Target, the arthropod peptidyl-prolyl isomerase Fkbp12: MGVQVVPIAPGDGSTYPKNGQKVTVHYTGTLDDGTKFDSSRDRNKPFKFTIGKGEVIRGWDEGVAQLSVGQRAKLICSPDYAYGSRGHPGVIPPNSTLTFDVELLKVE

Starting nanobody: QLQLVESGGGLVQAGGSMRLSCAASGSDDFDVVGWHRQAPGKQRELVAAIGRDRTYYDDSVKGRFTISRDNTKNTVYLQMNSLKVEDTAVYYCARLDVMLLGLDYWGQGTQVTVSS

Backbone model:
């Protein structure tokens, strides 16, 4: 299982992202030791991307697609659904499992 | 949008030192800058990177190169010491986004030539 979706708070249960749509989220990303490596909430600026296009790690393309608007959930991404054996030099060590606390704010 | 300008390259004798600069404008959400190099006939390779709390160095340059950042000038530096002929390459500065994959803003590159 490459991405595990653990619900935190429900969404509308009906509006789900489709490939090619722009999605707006807030997120906080943590390493396995609990270290925060990034957060849109700390910047007070929601993050936008086009889902299903490989603009983000595979765990997000597949995991955020399972959320409805308003939903908050943890996405637990295995390394092969995140940054793999390379990691992200300067930020993410090699072979890291990443946990993202994601809230889906908007789909357009 | 993010724009990157490299400077500081040139010709240097083996054993010498050189400092490259990468000035960035328009960055508000991106915090990782990488120096890459491309030698003739080789693929572009990451040499060093600097994020908010971490740095990365390729094994071939550890102990010789130092990446640093001046956030007040929005500039990243690569100090290259004990240069070797195999360090000869075009050096590129790139902004590497943590969350957006494949979003690379590259400068035009600066040539570093190390003579024996």
């Amino acid at each position: 299982m490459g991405v595990q979706v653990v619900p935190i708070a429900p969404g509308d249960g009906s509006t789900y992202p489709k490939n090619g749509q722009k999605v707006t989220v807030h997120y906080t990303g943590t390493l396995d030791d609990g270290t925060k490596f990034d957060s849109s909430r700390d910047r007070n600026k929601p993050f936008k991307f086009t889902i299903g296009k490989g603009e983000v790690i595979r765990g997000w393309d597949e995991g955020v697609a399972q959320l409805s608007v308003g939903q908050r959930a943890k996405l637990i991404c295995s390394p092969d659904y995140a940054y793999g054996s390379r990691g992200h030099p300067g930020v993410i060590p090699p072979n890291s499992t990443l946990t993202f606390d994601v809230e889906l704010l908007k789909v357009e | 949008q993010l724009q990157l300008v490299e400077s500081g390259g040139g010709l240097v004798q083996a054993g010498g030192s050189m400092r490259l600069s990468c000035a960035a404008s328009g960055s508000d959400d991106f915090d990782v800058v990488g120096w890459h190099r491309q030698a003739p006939g080789k693929q572009r390779e990451l040499v060093a990177a600097i994020g908010r709390d971490r740095t990365y160095y390729d094994d071939s340059v550890k102990g010789r190169f130092t990446i640093s950042r001046d956030n007040t000038k929005n500039t990243v530096y690569l100090q290259m010491n004990s240069l070797k002929v195999e360090d000869t390459a075009v050096y590129y500065c790139a902004r590497l986004d943590v969350m957006l994959l494949g979003l690379d803003y590259w400068g035009q590159g600066t040539q570093v030539t190390v003579s024996s």

The site is a hydrophobic pocket lined by target Tyr27, Phe37, Phe47, Val56, Ile57, Trp60, Tyr83 and Phe100. The binder's CDR3 reaches into it, CDR2 meets the target's His88–Val91 loop, and CDR1 aspartates pair with target Arg43 and Lys45. Numbering is sequential along each chain, not by an antibody scheme. All structures and effects on binding are computed predictions, not measurements.

The first mutant has histidine in place of CDR3 Leu96, which only grazes target His88. It is predicted to bind much more tightly and becomes the template, the design on which further mutants are built. Histidine also just grazes His88, so local contacts do not explain the gain. Elsewhere, binder Gly51 gains a backbone hydrogen bond with target Gly90, while binder Asp28 loses target Lys45.

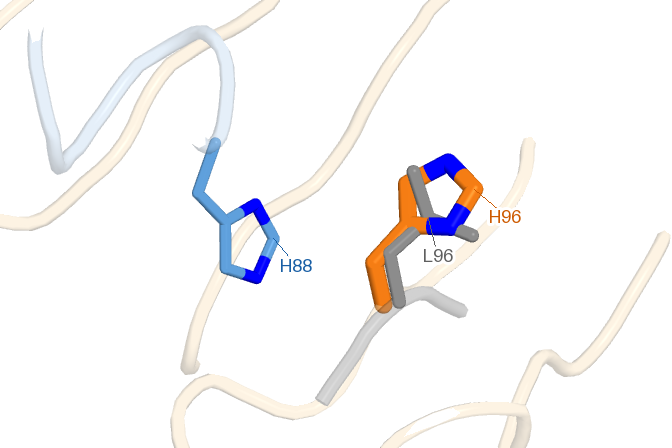
Histidine (new, orange) in place of Leu96 (old, gray), with target His88 (blue). Throughout, dashed lines are the polar contacts of just the one model drawn; the description keeps to bonds found in a majority of the models.

Serine in place of CDR3 Leu101 removes a side chain lying against target Glu55, Val56, Ile57 and Tyr83. The mutant ranks lower. Serine keeps the backbone hydrogen bond to Glu55 but is probably too small and polar to cover this patch.

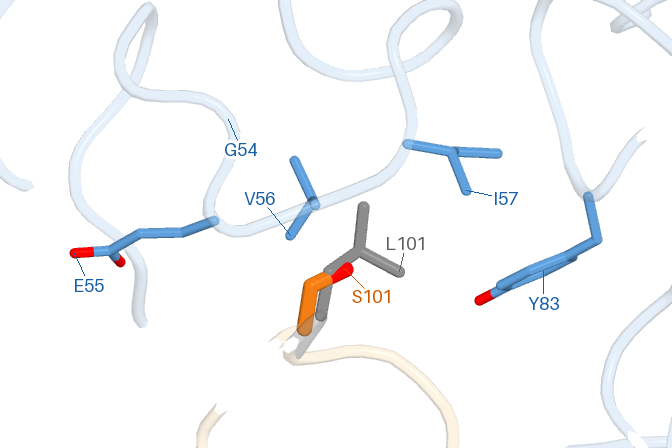
Serine in place of Leu101, with target Glu55, Val56, Ile57 and Tyr83.

Tyrosine in place of CDR1 Phe30 alters a residue with no lasting target contact. This is predicted to improve binding and joins the template. The ring lies against target Phe37, Asp38, Ser39, Asp42 and Arg43, probably anchored by its hydrogen bond to Asp42. Binder Arg52 and Asp53 also pick up target Lys36 and Thr35, respectively.

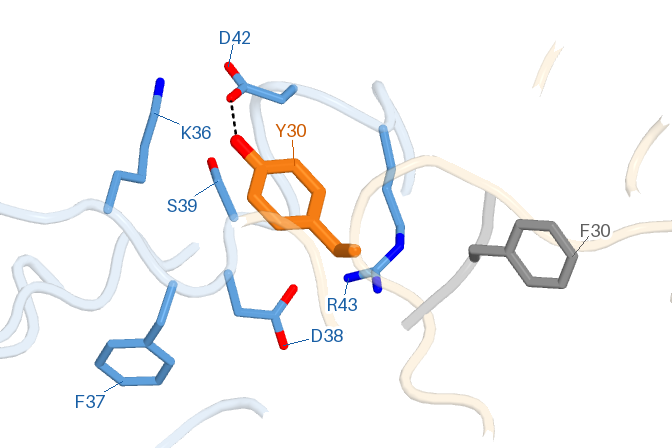
Tyrosine in place of Phe30, old binder overlaid on the new pose, with target Phe37, Asp42 and Arg43.

Next comes arginine in place of CDR3 Leu100, which rests on target Phe47. The ranking is about the same, and the template keeps leucine. Arginine retains Phe47 and hydrogen-bonds to the target's Lys48 backbone, a gain perhaps offset by binder Arg52 releasing target Lys36.

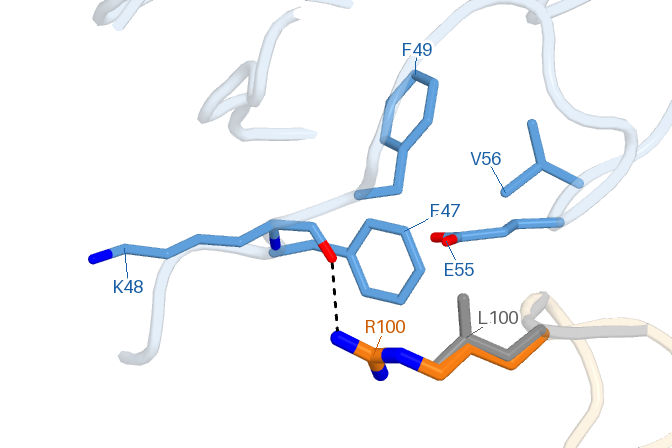
Arginine in place of Leu100, with target Phe47 and Lys48.

One mutant combines asparagine in place of Tyr30, tyrosine in place of CDR2 Asp53 and threonine in place of CDR3 Val98. The old side chains touch the target's Phe37–Arg43 stretch, Thr35 and Phe37, respectively. It ranks far lower. Asparagine keeps only Arg43, threonine trades Phe37 for target Asp38, and the new tyrosine takes over the bond to target Asp42. Lost packing may contribute, but the replacements are not separated here.

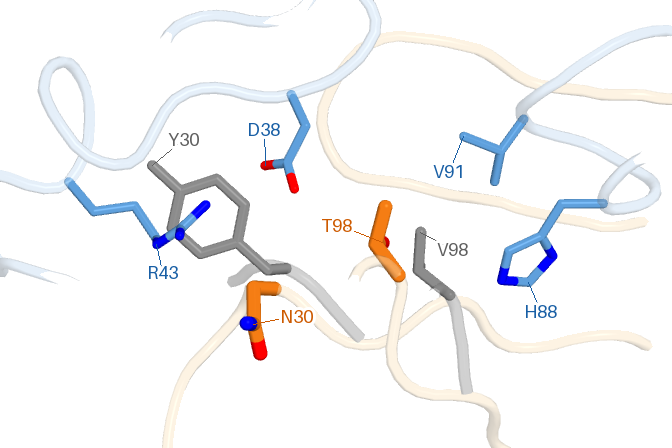
Asparagine and threonine in place of Tyr30 and Val98, old binder overlaid on the new pose, with target Asp38 and Arg43.

Histidine in place of Val98 changes a residue that touches target Phe37 and bonds through its backbone to target Tyr83. The mutant is predicted to bind much more weakly. Histidine adds contacts with target Asp38, His88 and Val91, but binder Asp97 loses His88 and binder Leu101 loses Tyr83. The larger ring seems to displace its CDR3 neighbours.

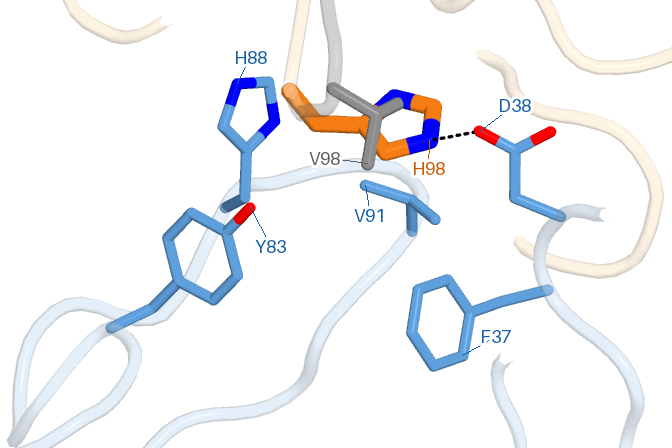
Histidine in place of Val98, with target Phe37, Asp38, Tyr83 and His88.

Binder Met99 reaches from CDR3 to target Tyr27, Phe47, Trp60 and Phe100. Valine in its place is predicted to impair binding severely. The contact with target Phe100 disappears, suggesting that a short, branched side chain cannot fill the aromatic pocket.

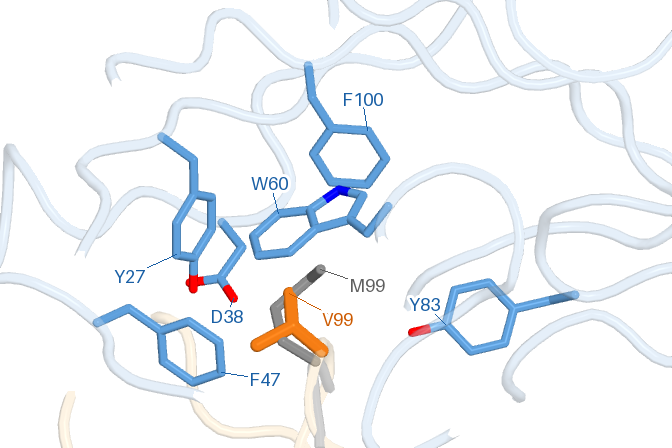
Valine in place of Met99, with target Tyr27, Phe47, Trp60 and Phe100.

Another mutant has phenylalanine in place of CDR1 Val33, glutamate in place of CDR3 Asp97 and arginine in place of Leu100. Val33 has no stable target partner, Asp97 bonds through its backbone to target His88, and Leu100 touches target Phe47. It ranks higher, and all three enter the template. Phe33 stays off the interface, Glu97 keeps the bond, and Arg100 again reaches target Lys48. Binder Arg95 now sits near the like-charged target Arg43. Arginine alone is neutral in effect, so the gain probably involves the other replacements or the combination.

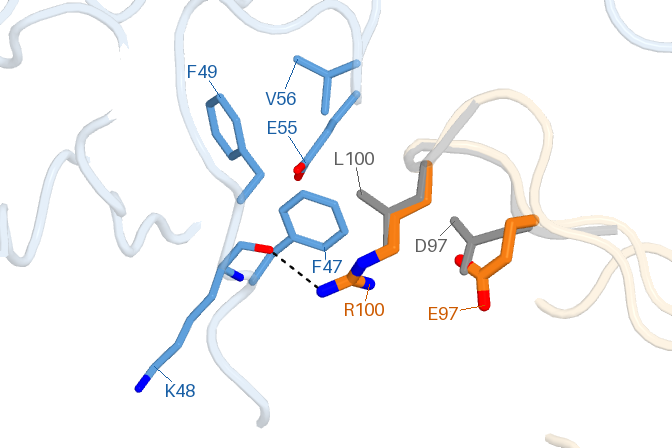
Arginine and glutamate in place of Leu100 and Asp97, with target Phe47 and Lys48.

Glutamate in place of CDR1 Asp28 lengthens a side chain salt-bridged to target Arg43. Predicted binding is essentially unchanged, and the template stays. The bridge survives, although binder Tyr30 and Asp31 lose Arg43; either acid seems to serve.

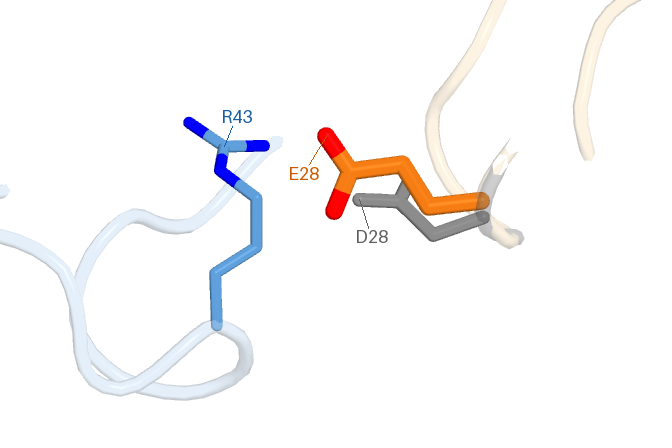
Glutamate in place of Asp28, with target Arg43.

Threonine in place of CDR2 Gly51 adds a side chain where the backbone bonds to target Gly90. The mutant ranks far lower. That bond is lost, threonine only brushes target Gly90 and Val91, and binder Asp28 and Tyr30 lose contacts. The close backbone approach probably leaves no room for a side chain.

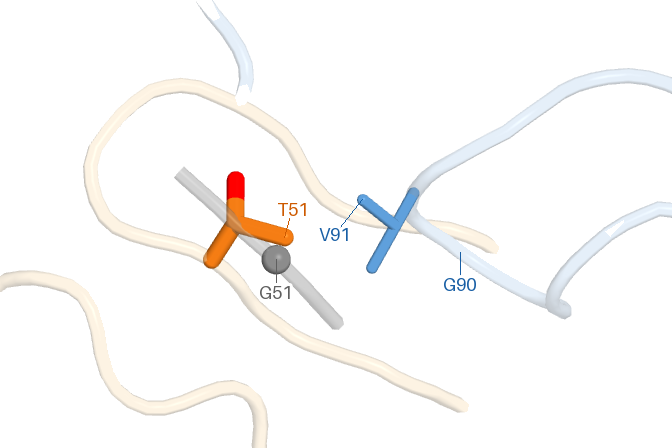
Threonine in place of Gly51, with target Gly90 and Val91.

Tyrosine in place of Asp53, which touches target Thr35, now appears alone. It is predicted to impair binding sharply. Tyrosine covers target Lys36, Phe37 and Asp38 and bonds to Asp42, while binder Tyr30 loses Phe37 and Asp38. The two rings may compete for one surface, and the earlier combination hints that Tyr53 is no substitute for Tyr30.

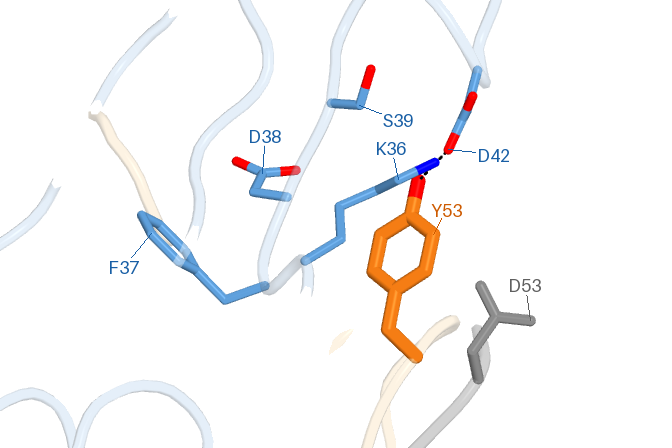
Tyrosine in place of Asp53, old binder overlaid on the new pose, with target Lys36, Phe37, Asp38 and Asp42.

Binder Asp31 in CDR1 also pairs with target Arg43. With threonine in its place, the mutant ranks about level and is not carried forward. Threonine makes no lasting contact, so this bridge looks dispensable, perhaps because binder Arg95 also moves clear of Arg43.

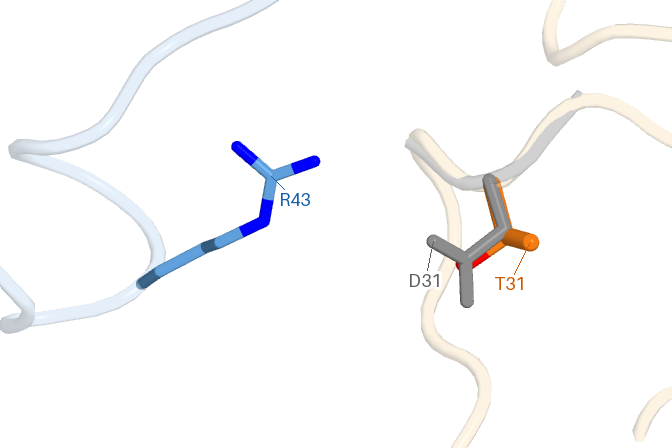
Threonine in place of Asp31, with target Arg43.

Glutamine in place of Asp28, asparagine in place of CDR1 Val32 and isoleucine in place of Leu101 come together. The old residues contact target Arg43, Val91 and the Ile57 patch, respectively. The mutant is predicted to bind more weakly. Asparagine keeps Val91, but the salt bridge goes, isoleucine misses target Ile57 and Tyr83, and binder Tyr30 loses its bond to target Asp42. Any of these losses could matter.

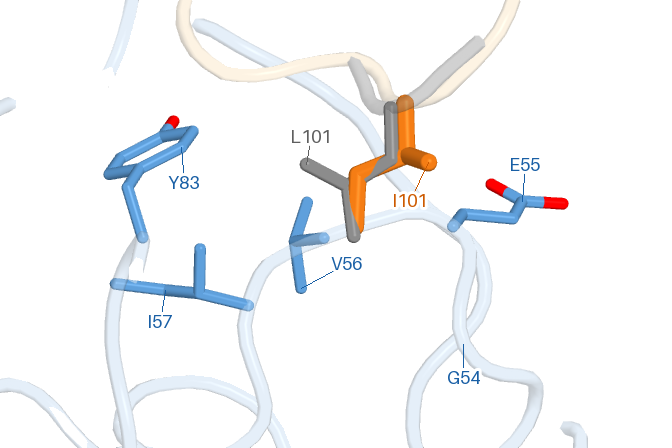
Isoleucine in place of Leu101, with target Val56, Ile57 and Tyr83.

Glutamate in place of Gly51 puts a charge on the backbone partner of target Gly90. This mutant ranks much lower. Glutamate touches target Val91, but the backbone bond disappears and binder Ala49 leaves target Pro89. As with threonine, added bulk is the likely cause.

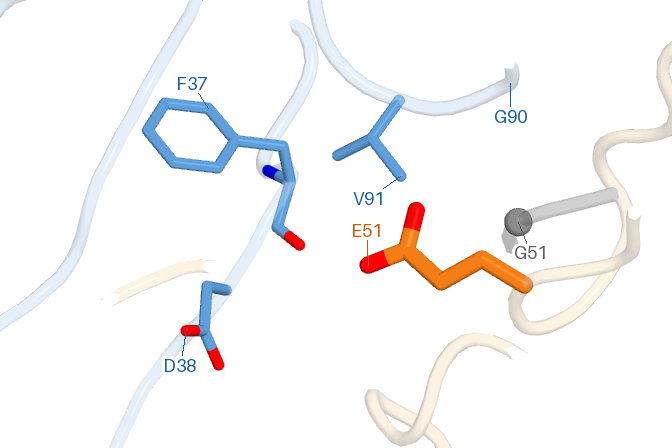
Glutamate in place of Gly51, with target Gly90 and Val91.

Lysine in place of Asp28 reverses the charge facing target Arg43. It is predicted to impair binding. Lysine finds no partner, and binder Tyr30 loses packing and its hydrogen bond. Since glutamate is tolerated, an acid here may help position CDR1.

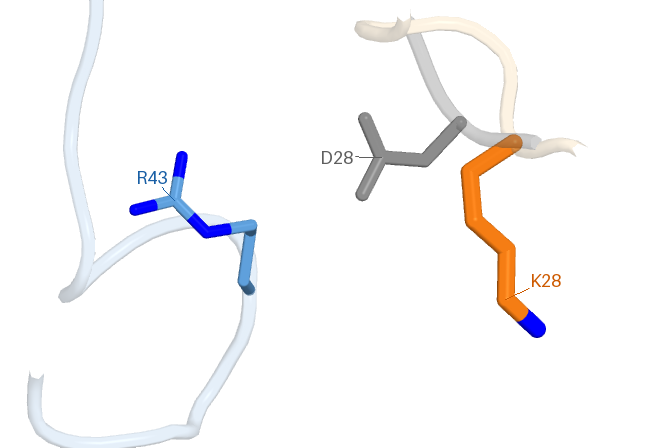
Lysine in place of Asp28, with target Arg43.

The next mutant carries valine in place of CDR2 Tyr56, asparagine in place of Glu97 and isoleucine in place of Leu101. The old residues meet target Pro89, His88 and the Ile57 patch, respectively. It is predicted to bind far more weakly. Asparagine preserves the backbone bond, but valine loses Pro89 and isoleucine again misses target Ile57 and Tyr83. Reduced packing is a plausible cause, though no single replacement is isolated.

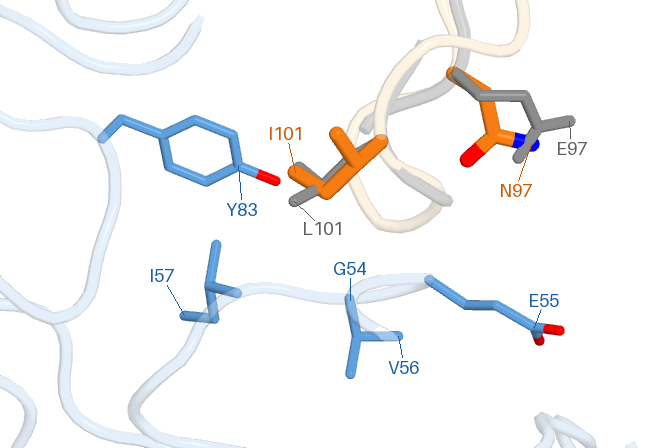
Isoleucine and asparagine in place of Leu101 and Glu97, with target Ile57 and Tyr83.

Proline in place of Val32, tyrosine in place of Arg100 and tryptophan in place of Leu101 alter the partners of target Val91, Phe47 and the Ile57 patch. The mutant ranks lower. All three keep their contacts, and tryptophan adds a bond to the target's Val56 backbone, while binder Arg54 loses Val91. The contacts do not clearly explain the drop.

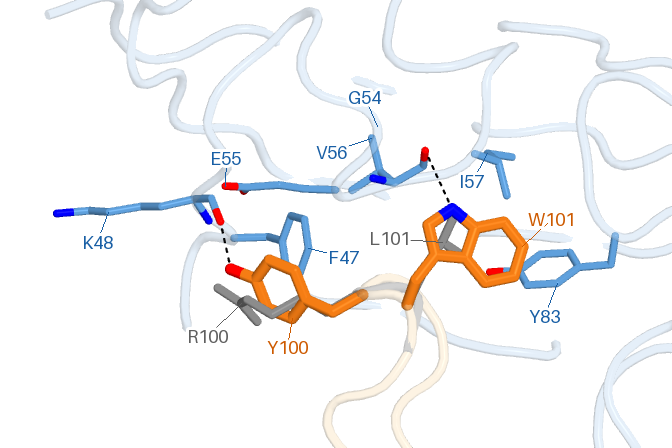
Tryptophan and tyrosine in place of Leu101 and Arg100, with target Phe47, Val56 and Ile57.

Phenylalanine in place of Arg100 changes a residue that touches target Phe47 and bonds to the Lys48 backbone. Predicted binding holds about steady, and arginine stays. The ring trades that bond for packing against target Phe49, apparently an even exchange.

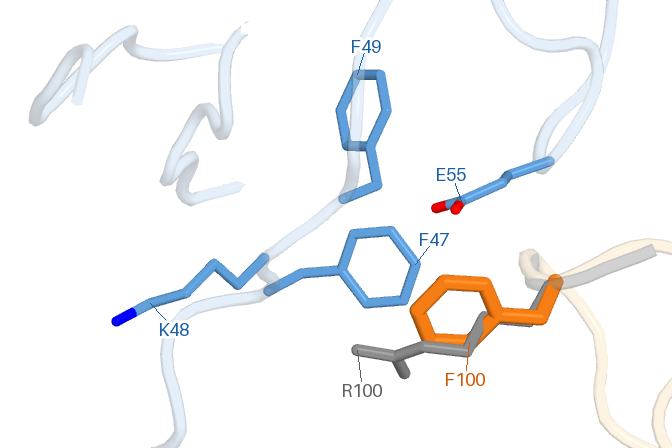
Phenylalanine in place of Arg100, with target Phe47, Lys48 and Phe49.

The best design carries Tyr30, Phe33, His96, Glu97 and Arg100. It ranks far higher than the start, with a confidently predicted interface: QLQLVESGGGLVQAGGSMRLSCAASGSDDYDVFGWHRQAPGKQRELVAAIGRDRTYYDDSVKGRFTISRDNTKNTVYLQMNSLKVEDTAVYYCARHEVMRLGLDYWGQGTQVTVSS

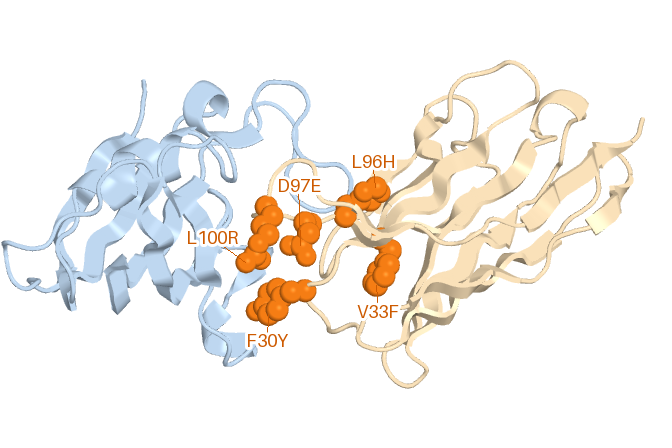
The final complex, with the target pale blue, the binder pale orange and side chains that differ from the start as orange spheres.

The predictions favor a binder that fills the aromatic pocket with a long hydrophobic Met99, flanked by a compact Val98 and by Leu101 covering target Ile57 and Tyr83. Around the rim they favor binder Tyr30 bonded to target Asp42, an acid at binder position 28 facing target Arg43, and binder Gly51 close against target Gly90. Binder His96 is strongly favored despite little direct contact, and binder Tyr56 on target Pro89 may be worth keeping. Binder Phe33 and Glu97 are supported only in combination, while positions 31 and 100 tolerate some variety. In the binder, the predictions disfavor a side chain at 51, tyrosine at 53, histidine at 98, short side chains at 99 or 101, and a positive charge at 28.